# Mutating a nanobody against a HipA-like kinase domain

The target was a HipA-like kinase domain-containing protein from Corynebacterium.

Target sequence: MSAENIVSLEAHRRQRERIELAIIGEVAWGTGTKPFLGRASDGKMYWCKRLESDHGREAVVNEVAASIIGDRLGARVRPWNIIYVPEGLRNSMVGAGLQRYRLSGTPLFGSETLHSGTLQQDFEVIPHVTDDSNPNQIPKLIAMWVLCNAQEDLQILVDSADDYALWSIDHGLWFDSAPYPWGFSPIDSPTGVPRIPMLREKIPTRSWNKAIDALDRLDKSLCDVLWDALPPEWGISESEANALINYALSRKDTTGDILKRYRDKQGI

Starting nanobody, numbered sequentially rather than by an antibody scheme: EVKLVESGGGLVQPGGSLRLSCAASGSSIRYLVMGWYRQTPGKQRDLVADIFSNGEAYYGDSVKGRFTISRDNTKNTVYLQMNSLKPEDTAVYYCYGIDSYRRSYWGQGTQVTVSS

Here is the predicted structure of the unmutated complex.
């Protein structure tokens, strides 16, 4: 395929990838971001987060950044999209009673729902370690947690319909965001390395090595990927976007050491 | 703590109709997204239809125009009216719900078989 054909196909694909909100549904309770269920123009259902939540713009930027890093690691992050609010839905009332708000029309962060998934949060022990594909995923999830400094509120979905596959969700307070602005705690500070839930089962050495290899391949190209993914309407500067990626990349050596310690102690 | 129980499945000839019911207990469905998935052996569950608490419904492409989802909040029940049934509609039909705390609830399923 010629270079001209590749560029043309990519331009056409980008135009067709824009996803718009179609149906506004229920608001989730018990969160500061107050996400809502929405049906989008691609026919999929998303948990939608808006820029203007109580957690600030950092929350949706963290979601995009963590998802991009997770995707590059090959970690199981829920499929996500930027979801645009069409003119006819701007100013729509979302939710009911005291938990309602109007949509401003800024693009949303959408995390694809998993109807067969059971939410687990604040878990003390990593679940389902030996089920099917999870041995290859857990080292990558640990890498993601350390890279992104996931201090609190780890949330995963456990998919009982797919051999208890684990999926990472809800990354809005990562990157030492509490909730804003980003703190970017150094490694040697009290909040510099997150608490990792207990791993009670052993994982094959090859699975740890795959995560270490994926970690080693992370580089500054993620800066451009994140910058290109952020909608301009969110008002994030390129330097702010680069700061998130550079924070994660600065943590690669510590993350690698942690994975190697697990491999040496928990490998088979 | 919502418990879902499906009923109304059975054997029906091609072109026939069935109405599935999903009775909920433990809590009201008034603020839940309710819906139906179906599964054939060896395949993943496929979305059939769902309905938001505001009454907005969505249908999978293979059933659009033939199936109708509805809810009766006073009876705490969701219905799936299935018309113009085809052999490809043969599956176990599962009721599900999603609440405001992002919890999912599933029924045990009811068999629908479309064959002559």
């Amino acid at each position: 395929m010629s270079a001209e054909n590749i560029v043309s196909l990519e331009a056409h694909r980008r135009q067709r990838e824009r996803i718009e909100l179609a149906i506004i549904g229920e608001v989730a309770w018990g969160t500061g971001t107050k996400p809502f269920l929405g049906r989008a123009s691609d026919g999929k259902m998303y948990w939608c987060k808006r820029l203007e939540s109580d957690h600030g713009r950092e929350a949706v930027v963290n979601e995009v950044a963590a998802s991009i890093i997770g995707d590059r690691l090959g970690a199981r992050v829920r499929p996500w999209n930027i979801i645009y609010v069409p003119e006819g839905l701007r100013n729509s009332m979302v939710g009911a009673g005291l938990q309602r708000y109007r949509l401003s029309g800024t693009p949303l962060f959408g995390s694809e729902t998993l109807h067969s998934g059971t939410l687990q949060q604040d878990f003390e022990v990593i679940p389902h370690v030996t089920d099917d594909s999870n041995p290859n995923q857990i080292p990558k999830l640990i890498a993601m947690w350390v890279l992104c400094n996931a201090q609190e509120d780890l949330q995963i979905l456990v998919d009982s319909a797919d051999d208890y596959a684990l999926w990472s969700i809800d990354h809005g307070l990562w990157f030492d965001s509490a909730p804003y602005p980003w703190g970017f705690s150094p490694i040697d500070s009290p909040t510099g390395v997150p608490r990792i839930p207990m791993l009670r089962e052993k994982i094959p050495t090859r699975s740890w090595n795959k995560a270490i290899d994926a970690l080693d391949r992370l580089d500054k190209s993620l800066c451009d990927v994140l910058w290109d993914a952020l909608p301009p309407e969110w008002g994030i500067s390129e330097s702010e976007a680069n700061a998130l990626i550079n924070y994660a990349l600065s943590r690669k050596d510590t993350t690698g050491d942690i994975l190697k310690r697990y491999r040496d102690k928990q490998g088979i | 703590e919502v418990k879902l129980v499906e009923s109304g499945g059975g054997l029906v000839q091609p072109g026939g109709s069935l109405r599935l019911s999903c009775a909920a207990s433990g809590s009201s469905i008034r603020y839940l997204v309710m819906g139906w998935y179906r599964q054939t052996p060896g395949k993943q569950r496929d979305l059939v239809a769902d309905i938001f608490s505001n009454g907005e419904a969505y249908y999978g492409d293979s059933v659009k125009g033939r199936f109708t989802i509805s809810r009766d909040n006073t009876k705490n029940t969701v219905y799936l009216q299935m018309n113009s049934l085809k052999p490809e509609d043969t599956a176990v039909y599962y009721c599900y719900g999603i609440d405001s705390y992002r919890r999912s609830y599933w029924g045990q399923g009811t068999q629908v078989t479309v064959s002559s």

All structures and binding outcomes here are computed predictions, not assay results.

## The CDR3 loop at target W29

Round 1 changed Y to A at position 101 of the binder, where the tyrosine had rested against target W29. Introduced into this binder, the mutation was predicted to be neutral for binding, and it was not kept. The alanine only grazed target L119. Binder S100 also lost its backbone hydrogen bond to W29, and binder R102 left target A28. The contacts do not explain why these losses cost so little.

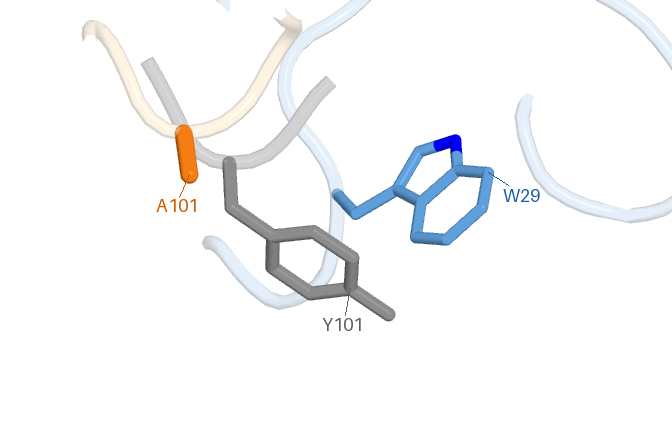
Y to A at position 101 beside target W29, with the old side chain in gray, the new one in orange and the target in blue. Dashes in these pictures mark polar contacts in a single prediction; the description keeps to bonds found in a majority of the models.

Round 2 changed S to P at position 100. The serine had lain against target W29, their backbones joined by a hydrogen bond. Our model estimated that the mutation boosted binding, and it entered the working design. Proline kept both interactions. Because its ring restricts the backbone, it may have held CDR3 in a shape that already suited the target.

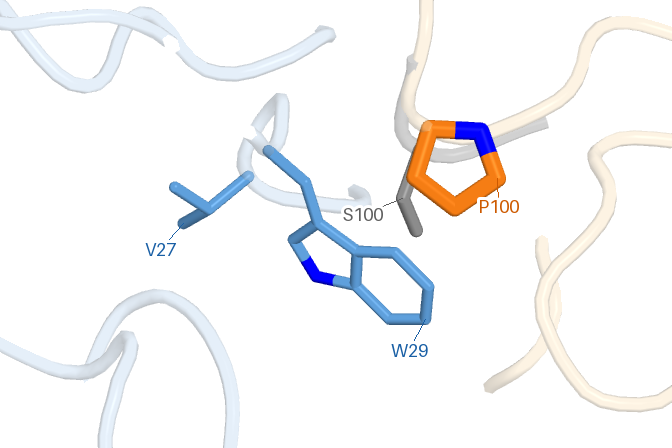
S to P at position 100, with target V27 and W29.

## CDR1 and target E26

Round 3 changed I to V at position 29 and L to I at position 32, both in CDR1. I29 had no lasting contact with the target, and L32 only brushed target E26. According to the prediction, the pair made the binder better at holding the target, and both were carried forward.

V29 remained out of contact, but I32 settled against target E26, L37 and W47. Binder I98 gained packing with W47 and S104 with target H115, while binder F52 and S53 gave up packing with target I24 and E26, respectively. Isoleucine branches closer to the backbone than leucine and may have fitted this largely hydrophobic patch better, although neither mutation was tested alone.

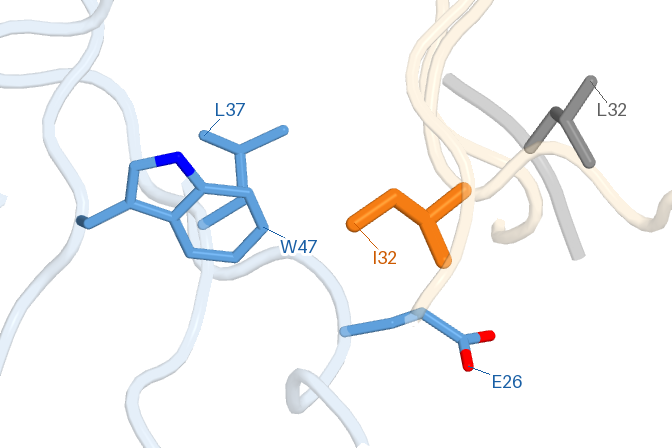
L to I at position 32, with target E26, L37 and W47.

Round 4 changed R to H at position 30, where the arginine had formed a salt bridge with target E26. The thing to know about this mutation is that it strengthened the predicted interaction, so it joined the working design. Histidine both hydrogen-bonded to E26 and lay against it. A compact ring may have suited this spot better than a long, flexible, charged chain.

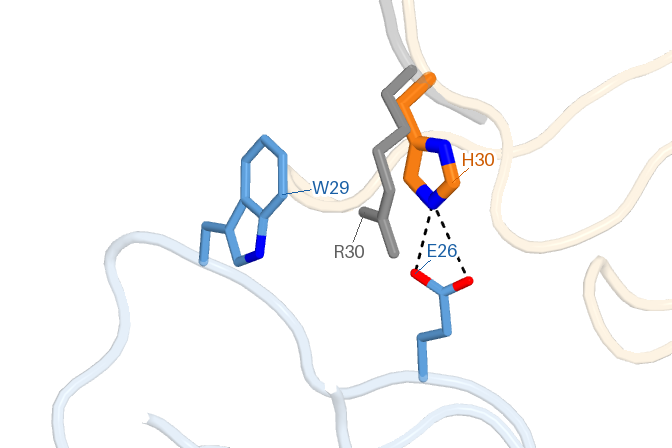
R to H at position 30, with target E26 and W29.

## CDR2 against the target's strands

Round 5 changed F to V at position 52. The phenylalanine had covered target I23, G25, L37, G38 and M45. In terms of predicted binding, this was a large step backward from the working design, and it was discarded. Valine reached only I23. Binder V33 lost target M45, I98 lost target L37, and N54 lost a hydrogen bond to the backbone of target I24. Glycines leave a strand's surface open to a broad, flat ring, and valine was probably too small to fill that space.

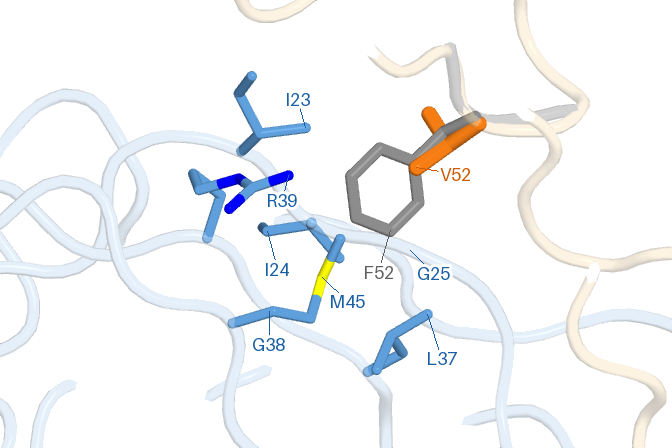
F to V at position 52, with target residues including I23, G25, L37, G38 and M45.

Round 6 changed Y to K at position 58, whose ring had leaned on target R39 and G43. In this binder, the mutation was a predicted setback, and tyrosine stayed. Lysine touched the same residues, but it probably offered a poorer packing surface and brought an unwelcome positive charge near R39.

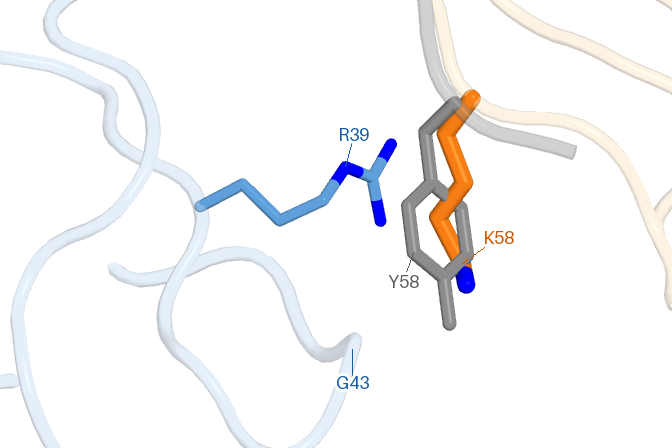
Y to K at position 58, with target R39 and G43.

## Around target H115

Round 7 changed I to V at position 32 and S to K at position 104. I32 had packed against target E26, L37 and W47, while S104, in CDR3, had touched target H115 and hydrogen-bonded to its backbone. Our model estimated that the pair greatly diminished binding, and neither was kept. No reliable bound arrangement emerged, so there were no new contacts to inspect. A smaller residue in the hydrophobic patch, a bulkier one beside H115, or both could have been responsible.

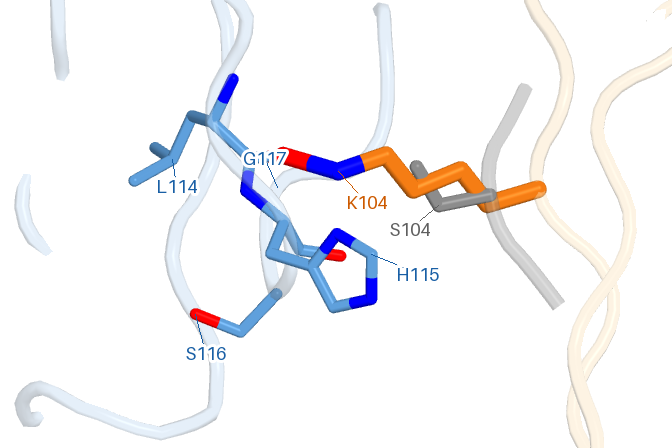
S to K at position 104, with target L114, H115, S116 and G117.

Round 8 changed Y to W at position 96, again with S to K at position 104. Both original residues had contacted target H115. According to the prediction, the pair made the binder far worse at holding the target, and it was dropped.

K104 still touched H115 and hydrogen-bonded to the backbones of target L114 and H115. W96, however, left H115 and only skimmed target M45. Binder V33 lost M45, and I98 lost target L37 and W47. The added bulk may have pried the hydrophobic surfaces apart. Lysine featured in both this round and the previous one, but never alone, so its share was uncertain.

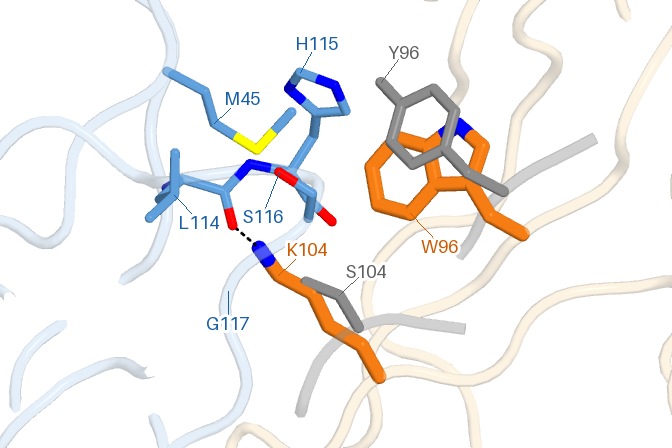
S to K at position 104 and Y to W at position 96, with target M45 and L114 through G117.

## The salt bridges and neighboring loops

Round 9 changed D to E at position 50 and R to I at position 102. D50, in CDR2, had formed a salt bridge with target R39. R102, in CDR3, had formed one with target D170, hydrogen-bonded to Q155 and packed against A28 and W47. The pair sharply weakened the predicted interaction and was not retained. The model could not place the binder with confidence. Isoleucine cannot make arginine's polar contacts, and the longer glutamate may have misplaced its charge, but this round could not separate those effects.

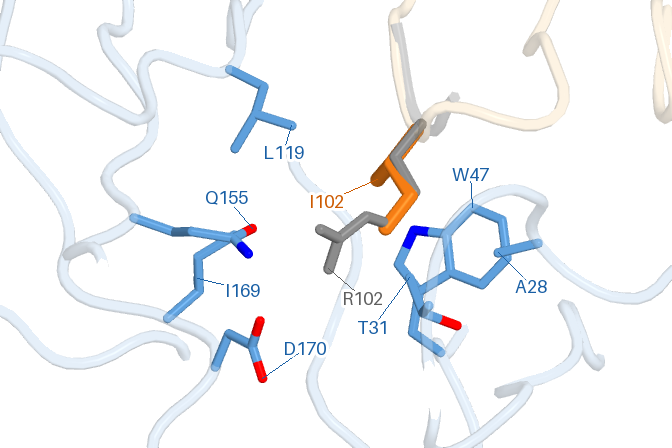
R to I at position 102, with target residues including A28, W47, Q155 and D170.

Round 10 changed I to Y at position 32 and E to D at position 56. I32 had sat against target E26, L37 and W47, and E56, in CDR2, against target I23. In terms of modelled binding, the pair fell far behind the working design and was set aside.

D56 still touched I23, but Y32 found no stable contact. Binder H30 lost its hold on E26, and N54 lost its bond to target I24. New packing by binder Y31 on target W29 and S53 on E26 evidently did not compensate. Tyrosine may have been too large for the patch and displaced CDR1, though the aspartate could also have contributed.

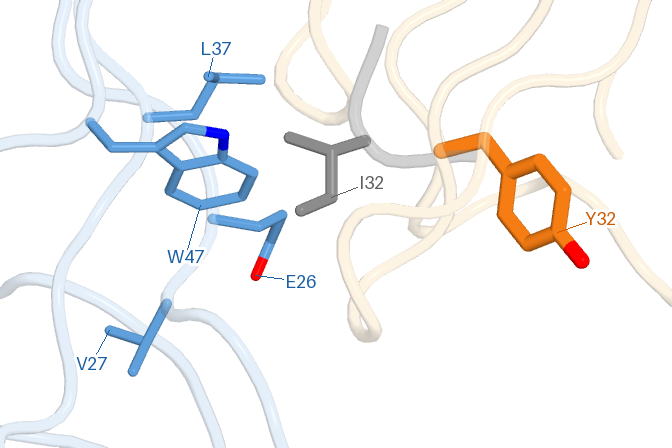
I to Y at position 32, with target E26, V27, L37 and W47.

Round 11 changed D to H at position 50 and F to I at position 52. These residues had supplied the salt bridge to target R39 and the broad contact from target I23 to M45. Introduced together, the mutations were a major predicted setback and were rejected. No dependable model of the complex resulted. Losing the negative charge or the flat ring could each have mattered, and the latter would agree with round 5.

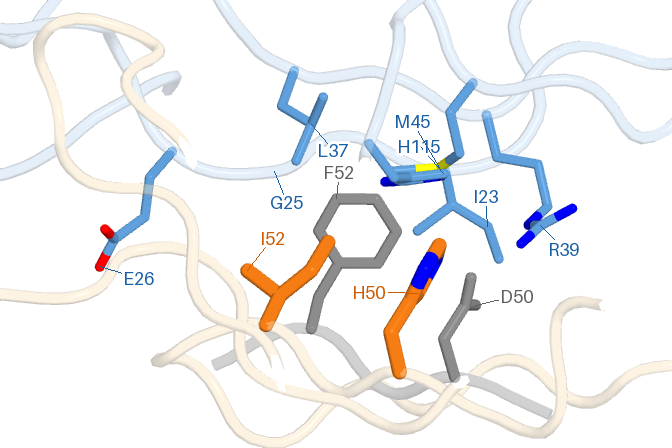
F to I at position 52 and D to H at position 50, with target residues including I23, G25, L37, R39 and M45.

Round 12 changed S to N at position 28, a CDR1 site with no persistent target contact. Our model estimated that binding was essentially unchanged, so serine stayed. Asparagine made no lasting contact either, and the swap between small polar residues probably lay too far from the target to matter.

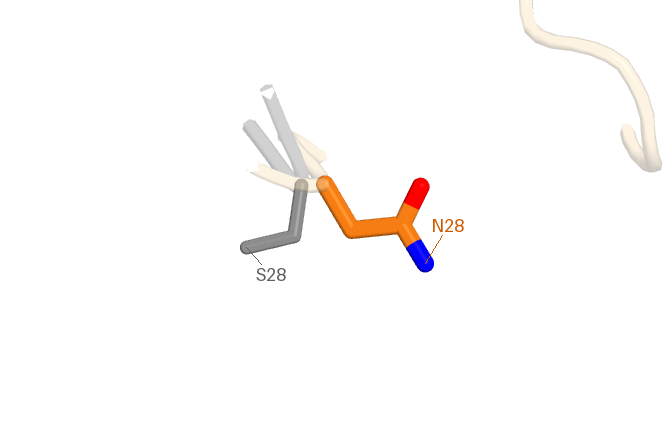
S to N at position 28, with no target residue near enough to be drawn.

Round 13 changed H to K at position 30 and V to I at position 33. H30 had hydrogen-bonded to and rested on target E26, while V33 had touched target L37 and M45. According to the prediction, the pair left the binder much worse at holding the target, and it was not adopted.

Lysine did not engage E26 despite their opposite charges, while I33 kept the valine's partners. Binder Y58 gained target I23, and F52 lost target G38. The lost histidine contact was a plausible cause, but crowding by the larger isoleucine could not be excluded.

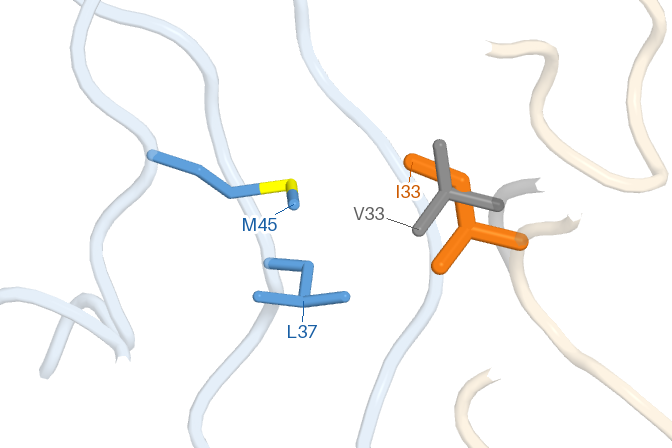
V to I at position 33, with target L37 and M45.

## Along CDR3

Round 14 changed S to T at position 104, where serine had touched target H115 and hydrogen-bonded to its backbone. The mutation left the predicted interaction much as it was, and serine was retained. Threonine made only glancing contact with target L114, H115 and G117. The serine's bond therefore seemed dispensable, perhaps because binder Y37, Y96 and W106 also held H115.

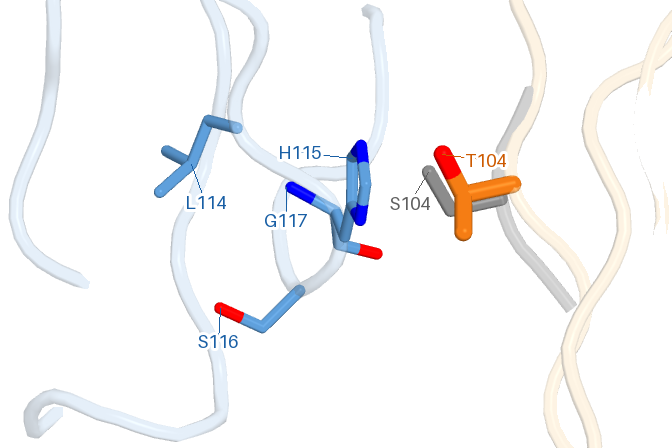
S to T at position 104, with target L114, H115, S116 and G117.

Round 15 changed I to L at position 32 and R to A at position 102. I32 had contacted target E26, L37 and W47, and R102 had reached target A28, W47, Q155 and D170. In terms of computed binding, the pair was a long step back from the working design and was discarded.

Leucine again barely reached E26, and alanine kept only W47. Binder H30 lost E26 and F52 lost target G38, although Y31 gained target W29 and S53 gained a backbone hydrogen bond to E26. Both sites lost contacts, so both mutations may have contributed.

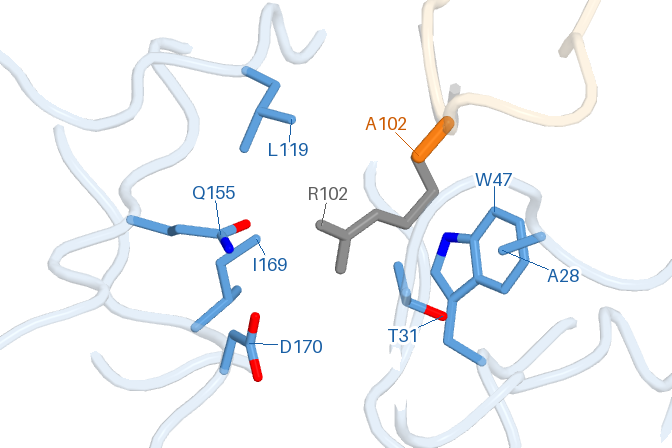
R to A at position 102, with target residues including A28, W47, Q155 and D170.

Round 16 changed R to I at position 102 alone, replacing the partner of target Q155 and D170 that had also packed on A28 and W47. On its own, this mutation was a predicted setback, and arginine stayed. Isoleucine preserved the packing but lost the hydrogen bond and salt bridge, and binder I98 slipped off W47. The arginine's charged tip thus appeared to matter. The drop was smaller than in round 9, suggesting that D to E at position 50 had added to the loss there.

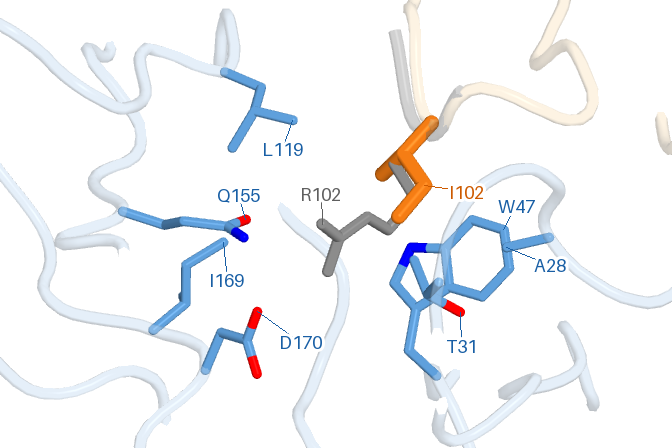
R to I at position 102 as a single mutation, with target residues including A28, W47, Q155 and D170.

Round 17 changed Y to H at position 101, where tyrosine had lain against target W29. Our model estimated no appreciable change in binding, and tyrosine was kept. Histidine maintained the W29 contact. Together with the alanine in round 1, this suggested that the side chain contributed little.

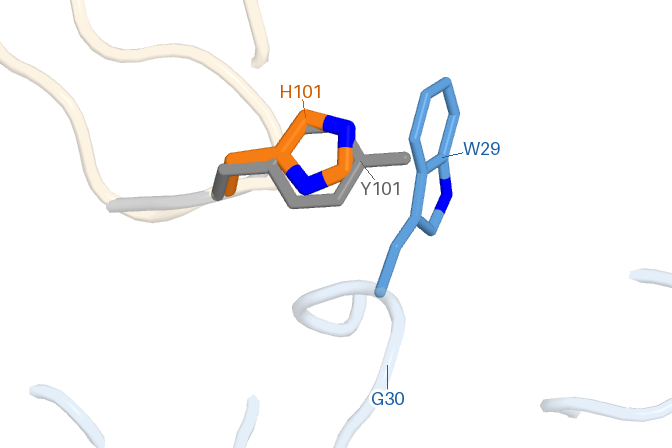
Y to H at position 101, with target W29 and G30.

## The interface as a whole

The best design was the one reached in round 4. It carried I to V at position 29, R to H at position 30, L to I at position 32 and S to P at position 100. It was predicted to bind far better than the starting nanobody, with moderate confidence in the modelled interface.

Its sequence: EVKLVESGGGLVQPGGSLRLSCAASGSSVHYIVMGWYRQTPGKQRDLVADIFSNGEAYYGDSVKGRFTISRDNTKNTVYLQMNSLKPEDTAVYYCYGIDPYRRSYWGQGTQVTVSS

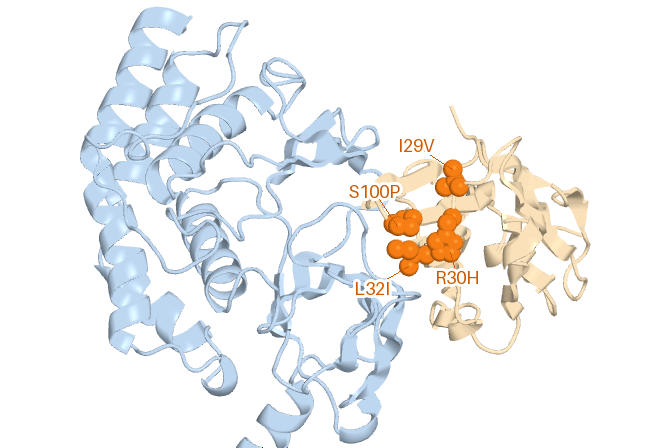
The whole final complex, with the target in pale blue, the binder in pale orange and the side chains that differ from the start as orange spheres.

The predictions favored close hydrophobic packing across the target's strands. Binder F52 supplied a broad ring over target I23, G25, L37, G38 and M45, while binder I32, V33 and I98 together covered target L37, M45 and W47. Around that core, they favored histidine at position 30 against target E26, proline at 100 against target W29, tyrosine at 58 beside target R39, and arginine at 102 reaching target Q155 and D170. Binder D50 paired with R39, and Y37, Y96 and W106 surrounded target H115, although none of these was tested alone. Positions 28 and 101 tolerated the replacements tried, and 104 accepted threonine.

The clearest changes to avoid, by these predictions, were shrinking the ring at 52, placing lysine at 58 and removing the charge at 102. Evidence from paired mutations also urged caution about replacing I32 or D50, putting lysine at 30 or 104, and enlarging the residues at 33 or 96.